Scientist: A phenylalanine on one of the target's loops stands out at this site, next to a stretch of strands with both greasy and charged side chains. The target is Peptidase E from unclassified Flavobacteriaceae, possibly just one domain of it.

Target sequence: MTKLVLGFFYCLFTAVSFHNFYVSTTSVRFVPDEKSLQITTQVFLDDFEAVLRQNGNDKTRLTPEVDQGEIDSLVEEYFRKNITFMAHGKIMDFDFLGKVYKSDVLVAYMELQLDSIAPPLSIENTIFFDYLPDQKNIIHLKLDSKRKSFLAVSSKSVFEIPKDFLNLNN

Starting minibinder: PSEEELIELLKKLYEKLEELLEKDNEINDDDDDDDDKDEKLDKLWDEMDKTVREIWEVQKELKEAQKAQNQ

In silico complex, binder last:
Amino acid sequence: MTKLVLGFFYCLFTAVSFHNFYVSTTSVRFVPDEKSLQITTQVFLDDFEAVLRQNGNDKTRLTPEVDQGEIDSLVEEYFRKNITFMAHGKIMDFDFLGKVYKSDVLVAYMELQLDSIAPPLSIENTIFFDYLPDQKNIIHLKLDSKRKSFLAVSSKSVFEIPKDFLNLNN
Amino acid sequence: PSEEELIELLKKLYEKLEELLEKDNEINDDDDDDDDKDEKLDKLWDEMDKTVREIWEVQKELKEAQKAQNQ
Repeated sequence: MTKLVLGFFYCLFTAVSFHNFYVSTTSVRFVPDEKSLQITTQVFLDDFEAVLRQNGNDKTRLTPEVDQGEIDSLVEEYFRKNITFMAHGKIMDFDFLGKVYKSDVLVAYMELQLDSIAPPLSIENTIFFDYLPDQKNIIHLKLDSKRKSFLAVSSKSVFEIPKDFLNLNN
Repeated sequence: PSEEELIELLKKLYEKLEELLEKDNEINDDDDDDDDKDEKLDKLWDEMDKTVREIWEVQKELKEAQKAQNQ
């Protein structure tokens, strides 16, 4: 037992000599005319397929060649669990608008209505952290020409959206 | 390109991305110049987007090279 465990640990140590490099982007754009945040997330398609398979969907394939009914539900459920907007201690309900496949990425579209939301508003992004501990999730905030980025990692995944990026009446 | 070369390229792309994100923070922390800030951030974001797309392209090549070695 002990010798086998040491041998296994040694093999794992040598196999971990190179780093895993995982990144996503989430764009959050305030649209004043619609009083909404338009959210677009891009993830590496192969990584998302692997994550869904590890969560008990062993036969899931993210390809347009299969029926999208079950896939759309799995994808929406994943984003609702791993992207969260909060105001005053309450989770805000966003609209999941859909997904598309673009080359090697999956693109998801979401929208949060701001009519009844008062600052402060925060975003949490935990995409892939449970499967890929080295995942880095870039969050891009945009209002007109104003821009700010956050980097979400497993040790810091929640960020307050500055009030000037929401341009709402106080 | 070999698997080892692809891994080295990914390391460099990640280091570049971290540098770009640090610059984003520095520009946003500077209160002095509003006119130049927006243009600097716009160019910075273009470079971040290109870097992220390059990471995904290299990740795909790496996975393909790993599958070919199993043949």

How do the two fit together?

Colleague: All structures and outcomes here are computed, with each effect resting on a model's assessment of the interface and none on measurement. The binder's first helix runs from that phenylalanine, the target's Phe21, past Ile138 to Ser149. Its second helix returns from the target's Arg147 across Val23 to Phe44.

Scientist: What does the first trial, K11R/R53M/W56A, do to the binder?

Colleague: It is predicted to weaken binding greatly. The binder's Trp56, in the second helix, lies against the target's Val23, Gln42, Phe44 and Val105 and hydrogen-bonds to the Val23 backbone. Alanine keeps only Phe44, and the binder's Lys60 loses its salt bridge to the target's Asp104. Arg11 only grazes Phe21, and position 53 has no lasting contact either way. Losing the large ring is the likeliest cause, though it is not isolated here.

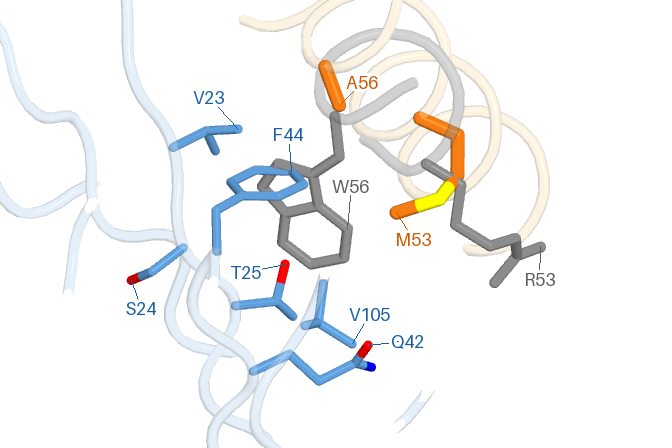
W56A and R53M near the target's Val23, Gln42, Phe44 and Val105, with old side chains gray, new ones orange and target residues blue. Each close-up shows one of several predicted models, with close polar atoms joined by dashes; only those that persist from model to model count as bonds in the text.

Scientist: How about D24Q/L41Y/D49L?

Colleague: Predicted binding is essentially unchanged, so the start remains the running best. In the first helix, Gln24 keeps the hydrogen bond to the target's Ser149 backbone but loses the one to its side chain. In the second, Tyr41 bonds to the Arg147 backbone as the binder's Asn28 stops doing so, and Leu49 settles against the target's His140. The gains and losses may cancel.

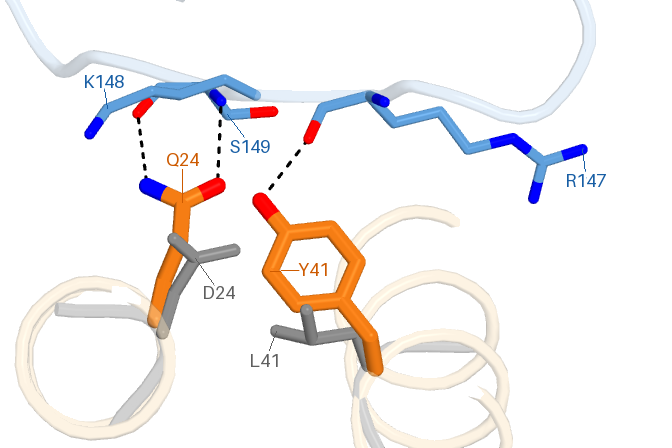
D24Q and L41Y beside the target's Arg147, Lys148 and Ser149, with the old binder laid onto the new pose.

Scientist: And K60R, in the second helix?

Colleague: It makes no real difference to predicted binding. Arginine keeps lysine's salt bridge to the target's Asp104 and also reaches Phe44, without evident benefit.

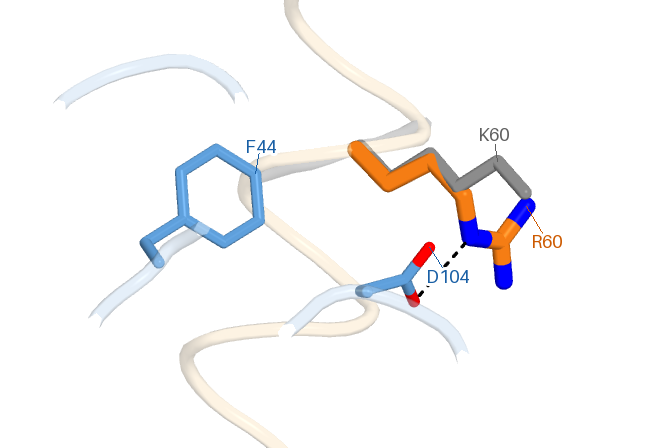
K60R with the target's Phe44 and Asp104.

Scientist: Y14F removes a hydroxyl from the first helix. What follows?

Colleague: This is a better predicted binder, and it becomes the running best. Tyr14 rests against the target's Phe21, Tyr22 and Lys136 and hydrogen-bonds to the Tyr22 backbone. Phenylalanine gives up that bond, keeps those neighbours and adds Val23. A polar group must shed water to enter an interface, so this largely nonpolar spot may be better served by a plain ring.

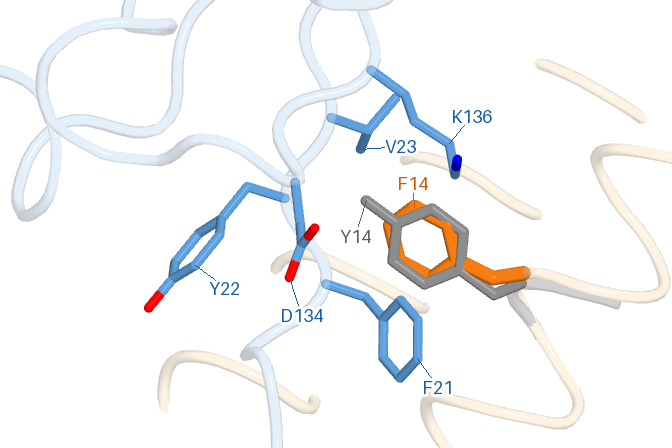
Y14F among the target's Phe21, Tyr22, Val23 and Lys136.

Scientist: With Phe14 in place, what does K63R do?

Colleague: The design is predicted to bind about as well as before. Late in the second helix, Lys63 touches the target's Phe44 and Asp46 and pairs with Asp47. Arginine retains only the salt bridge, which suggests that the other contacts matter little.

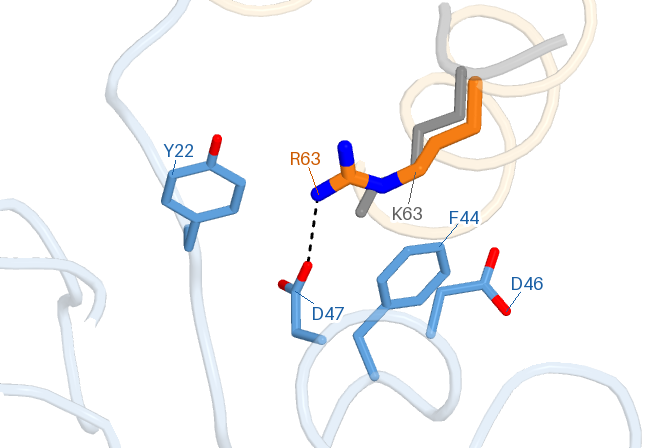
K63R near the target's Phe44, Asp46 and Asp47.

Scientist: What happens with W56L?

Colleague: It is predicted to bind far worse, and the edit is dropped. Leucine touches only the target's Phe44, losing Val23, Gln42 and Val105, while the binder's Val52 parts from the target's Thr25. Leucine is hydrophobic, but it has neither tryptophan's breadth nor a ring NH to offer the Val23 backbone. This design appears to need at least one of those features.

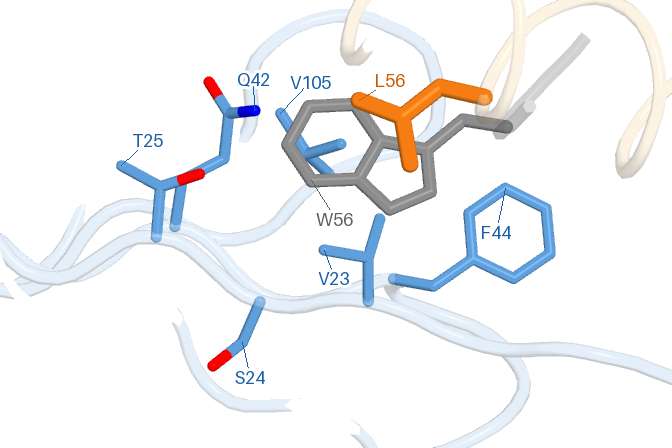
W56L with the target's Val23, Thr25, Gln42, Phe44 and Val105.

Scientist: Does E18D change anything?

Colleague: Predicted binding stays about level. The acid on the first helix is one carbon shorter, yet it still forms its salt bridge with the target's Lys136, whose flexibility probably absorbs the difference.

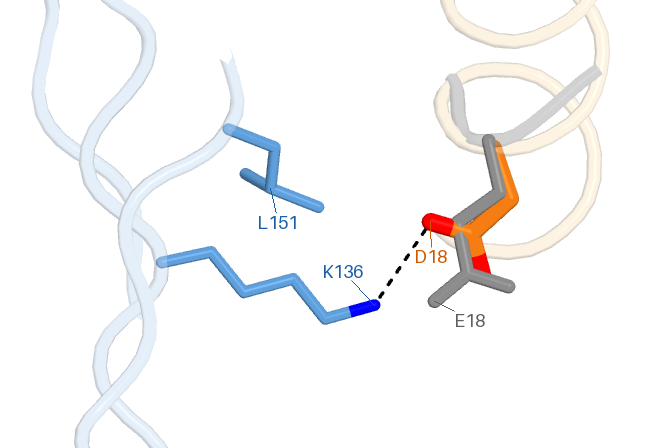
E18D beside the target's Lys136 and Leu151.

Scientist: And L21M, further along that helix?

Colleague: It is neither a better nor a poorer predicted binder. The binder's Leu21 touches the target's Ile138 and Leu151, and the longer methionine extends to Ser149 and Phe150 as well. Either hydrophobic side chain seems adequate on this strand surface.

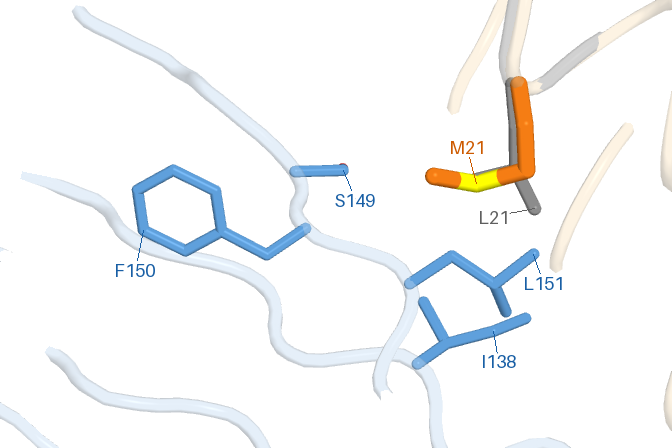
L21M against the target's Ile138, Ser149, Phe150 and Leu151.

Scientist: D38E/W45M/Q59R changes positions spread along the second helix. How does it fare?

Colleague: Predicted binding is improved, and all three edits join Phe14 in the running best. Glu38 keeps aspartate's contact with the target's Ser145 and reaches further, to form a salt bridge with Arg147. Met45 loses tryptophan's hydrogen bond to Ser149 but still covers His140, Lys142, Arg147 and Lys148, and the binder's Met48 now meets His140 and Ser149.

Arg59 preserves glutamine's hydrogen bond to the target's Phe21 backbone and its contacts with Tyr22 and Phe44. It also lies against Phe21 and pairs with Asp47. Complementary charges near both ends of the helix could explain the gain, but no single edit can be credited.

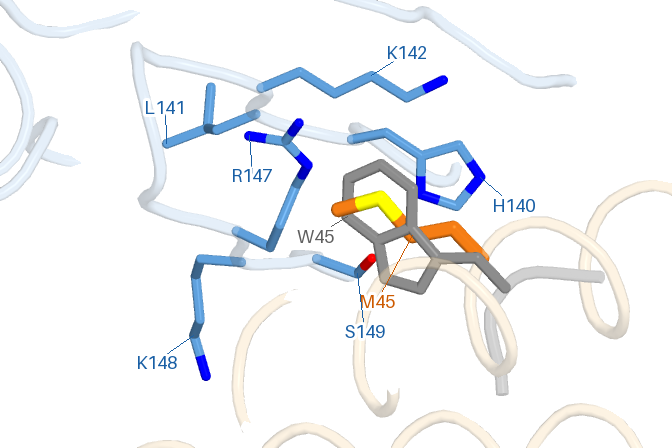
W45M beside the target's His140, Lys142, Arg147, Lys148 and Ser149.

Scientist: On that design, what comes of K11R/K60R/K67E?

Colleague: Predicted binding holds steady. Arg11 rests on the target's Phe21 as lysine does. Arg60 forms a salt bridge with Asp104, which Lys60 merely touches in this running best. Position 67 stays clear of the target with either charge.

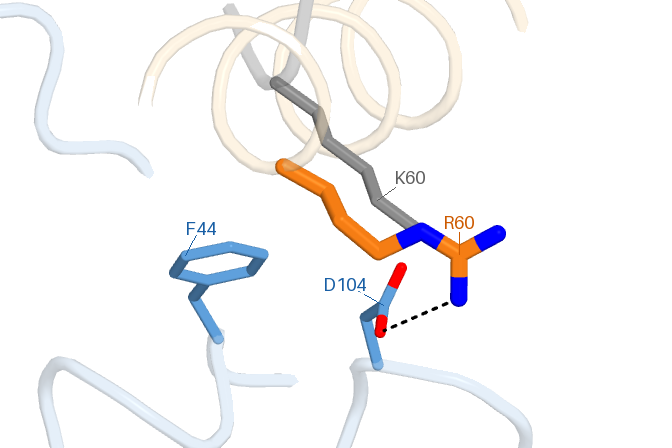
K60R, from K11R/K60R/K67E, near the target's Phe44 and Asp104.

Scientist: What about K11R/I55V/K60R?

Colleague: Again, predicted binding is about the same. The arginines behave as in the previous trial, and Val55, in the second helix, still reaches the target's Val23 despite having one carbon fewer than isoleucine.

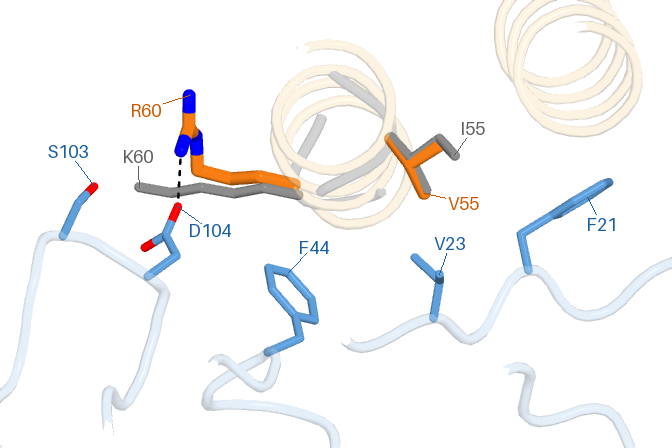
K60R and I55V with the target's Phe21, Val23, Phe44 and Asp104.

Scientist: And K60R alone on this running best?

Colleague: It leaves predicted binding where it was. The salt bridge to the target's Asp104 appears again, so its lack of effect in the combinations is unlikely to reflect masking by other edits. Its attraction may be offset by the cost of displacing water.

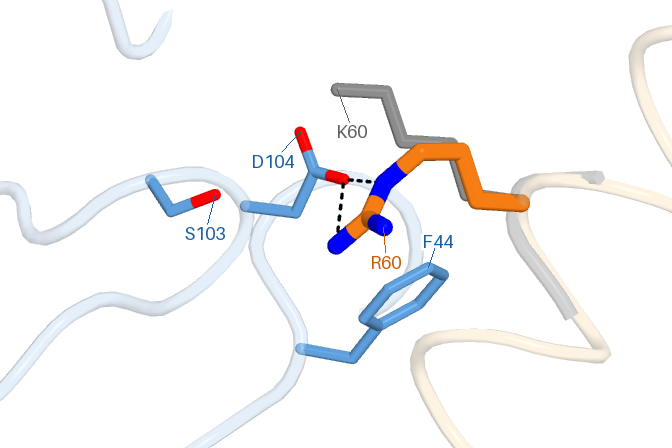
K60R beside the target's Phe44, Ser103 and Asp104.

Scientist: What does W56A do by itself here?

Colleague: Predicted binding is about unchanged, in contrast to the earlier replacements of Trp56. Alanine again keeps only the target's Phe44 and loses the Val23 hydrogen bond. Meanwhile, the binder's Arg59 gains a salt bridge to Asp46, Phe14 regains Tyr22, and Leu21 reaches Ser149. The interface with Glu38, Met45 and Arg59 may hold well enough elsewhere to spare the ring, though the contacts don't establish that. The running best keeps Trp56.

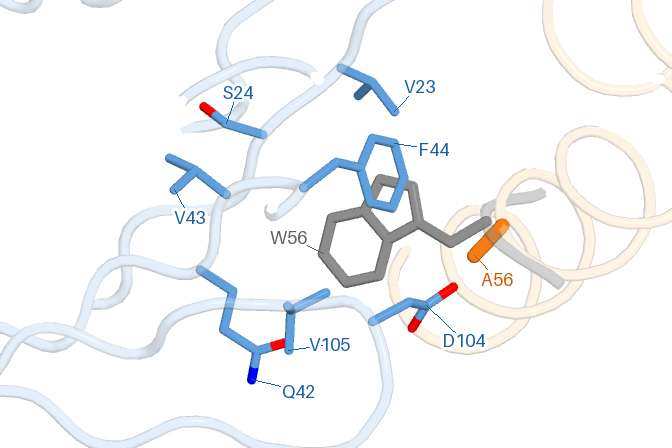
W56A with the target's Val23, Gln42, Val43, Phe44 and Val105.

Scientist: How does D42E turn out?

Colleague: There is little change in predicted binding. Glutamate on the second helix fits less closely against the target's Arg147 than aspartate but keeps the salt bridge, so either acid appears to serve.

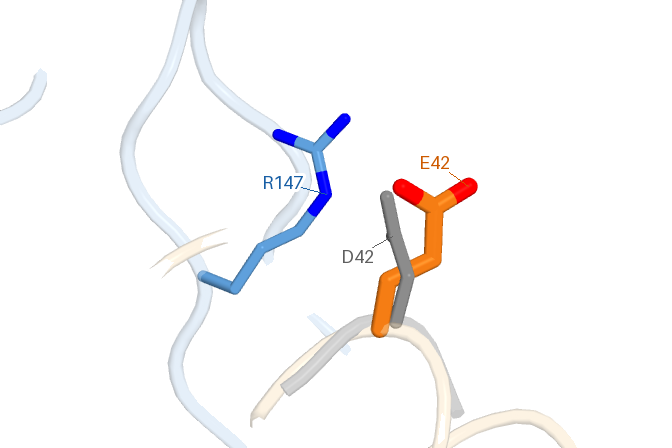
D42E next to the target's Arg147.

Scientist: And K11R/L17I/I55V?

Colleague: This variant is predicted to bind much like the running best. Arg11 and Val55 maintain their contacts with the target's Phe21 and Val23. Ile17, in the first helix, branches closer to the backbone than leucine and only brushes the target's Ile138. That looser fit is tolerated in this combination.

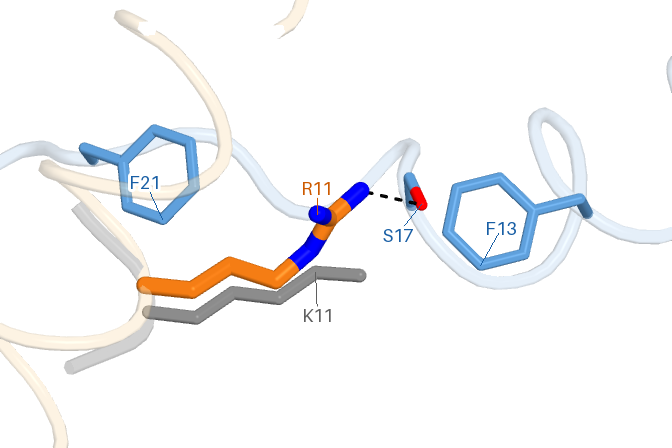
K11R, from K11R/L17I/I55V, near the target's Phe13, Ser17 and Phe21.

Scientist: What does K11R contribute alone?

Colleague: Nothing appreciable in predicted binding. Lysine lies against the target's Phe21, whereas arginine here just skims it and Val16. That tolerance points away from K11R as the cause of the loss in the first trial, although the background differs.

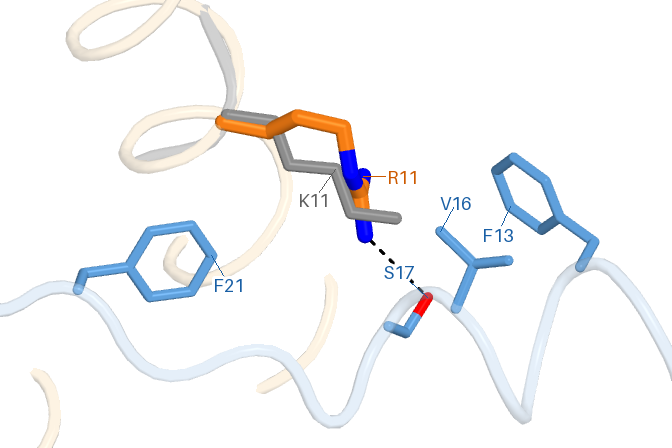
K11R with the target's Phe13, Val16, Ser17 and Phe21.

Scientist: What is the result of E38D/M45E/W56A?

Colleague: It is a poorer predicted binder and is not kept. Asp38 hydrogen-bonds to the target's Ser145 but no longer reaches Arg147. Glu45 forms salt bridges with Lys142 and Arg147, yet of methionine's broad packing it keeps only His140. Ala56 again touches only Phe44, and the binder's Asn25 loses its hydrogen bond to the target's Lys148.

Since W56A alone is tolerated in this design, the other edits probably contribute, perhaps by loosening the Arg147 end when the tryptophan is already missing. Their shares can't be separated.

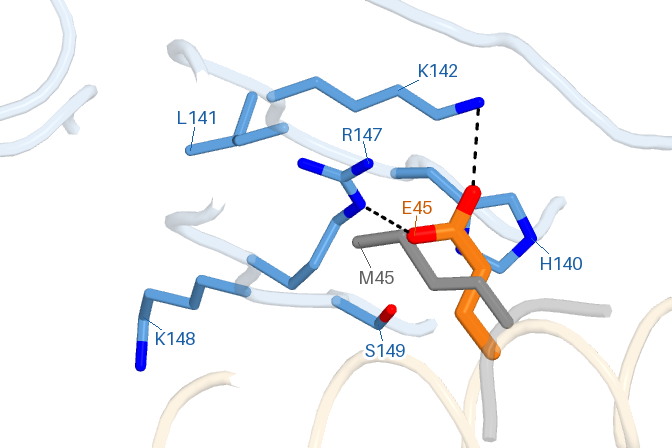
M45E among the target's His140, Lys142, Arg147, Lys148 and Ser149.

Scientist: Does the charge reversal E57K matter?

Colleague: Predicted binding hardly moves. Neither side chain at this second-helix position holds onto the target. The binder's Lys60 picks up a salt bridge with the target's Asp46, with no apparent advantage.

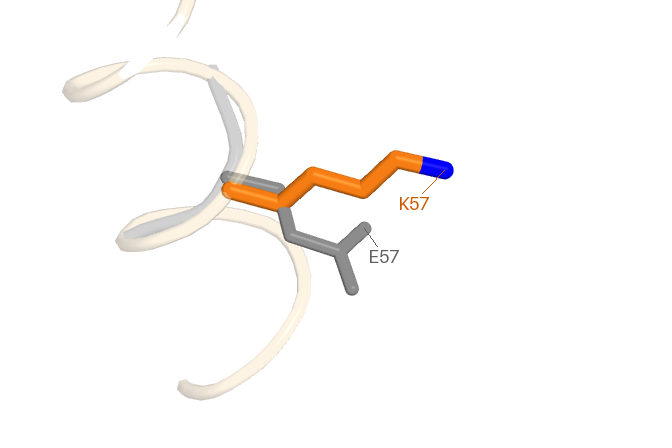
E57K, with no target residue close enough to be drawn.

Scientist: Which design comes out best overall?

Colleague: The one carrying Y14F/D38E/W45M/Q59R. It is predicted to bind far better than the start, and its interface is modelled with confidence.

Final sequence: PSEEELIELLKKLFEKLEELLEKDNEINDDDDDDDDKEEKLDKLMDEMDKTVREIWEVRKELKEAQKAQNQ

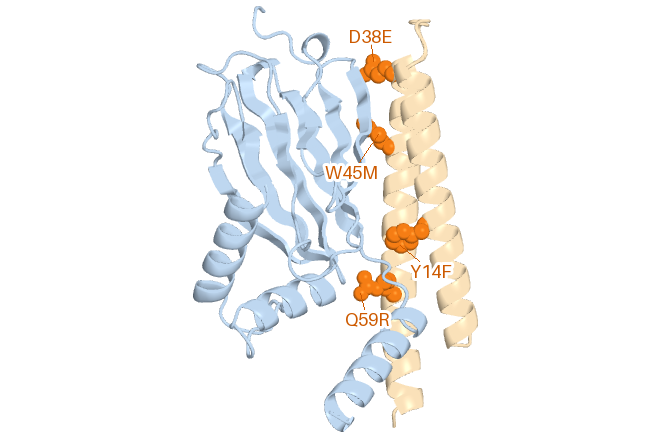
The final complex, with the target pale blue, the binder pale orange and side chains that differ from the start as orange spheres.

Scientist: So what does this target want from a binder?

Colleague: The predictions favor nonpolar cover over the target's Phe21, Val23 and Phe44, with complementary charges on either side. On the binder, that means phenylalanine over tyrosine at 14, the only gain traced to a single edit, supported by hydrophobic residues at 10, 52 and 55. Tryptophan is the safest choice at 56, where it combines a broad face with a backbone hydrogen bond.

They also favor Glu38, Met45 and Arg59 as a set: a long acid reaching the target's Arg147, a flexible nonpolar side chain across His140 and Lys142, and a long base spanning Phe21 and Asp47. Either acid serves at binder positions 18 and 42, and either lysine or arginine at 11, 60 and 63.

Avoid shrinking Trp56 unless the rest of the interface can support it, and especially avoid doing so while shortening Glu38 and putting a charge at 45. An extra contact or salt bridge is not enough reason for an edit, since several leave predicted binding unchanged.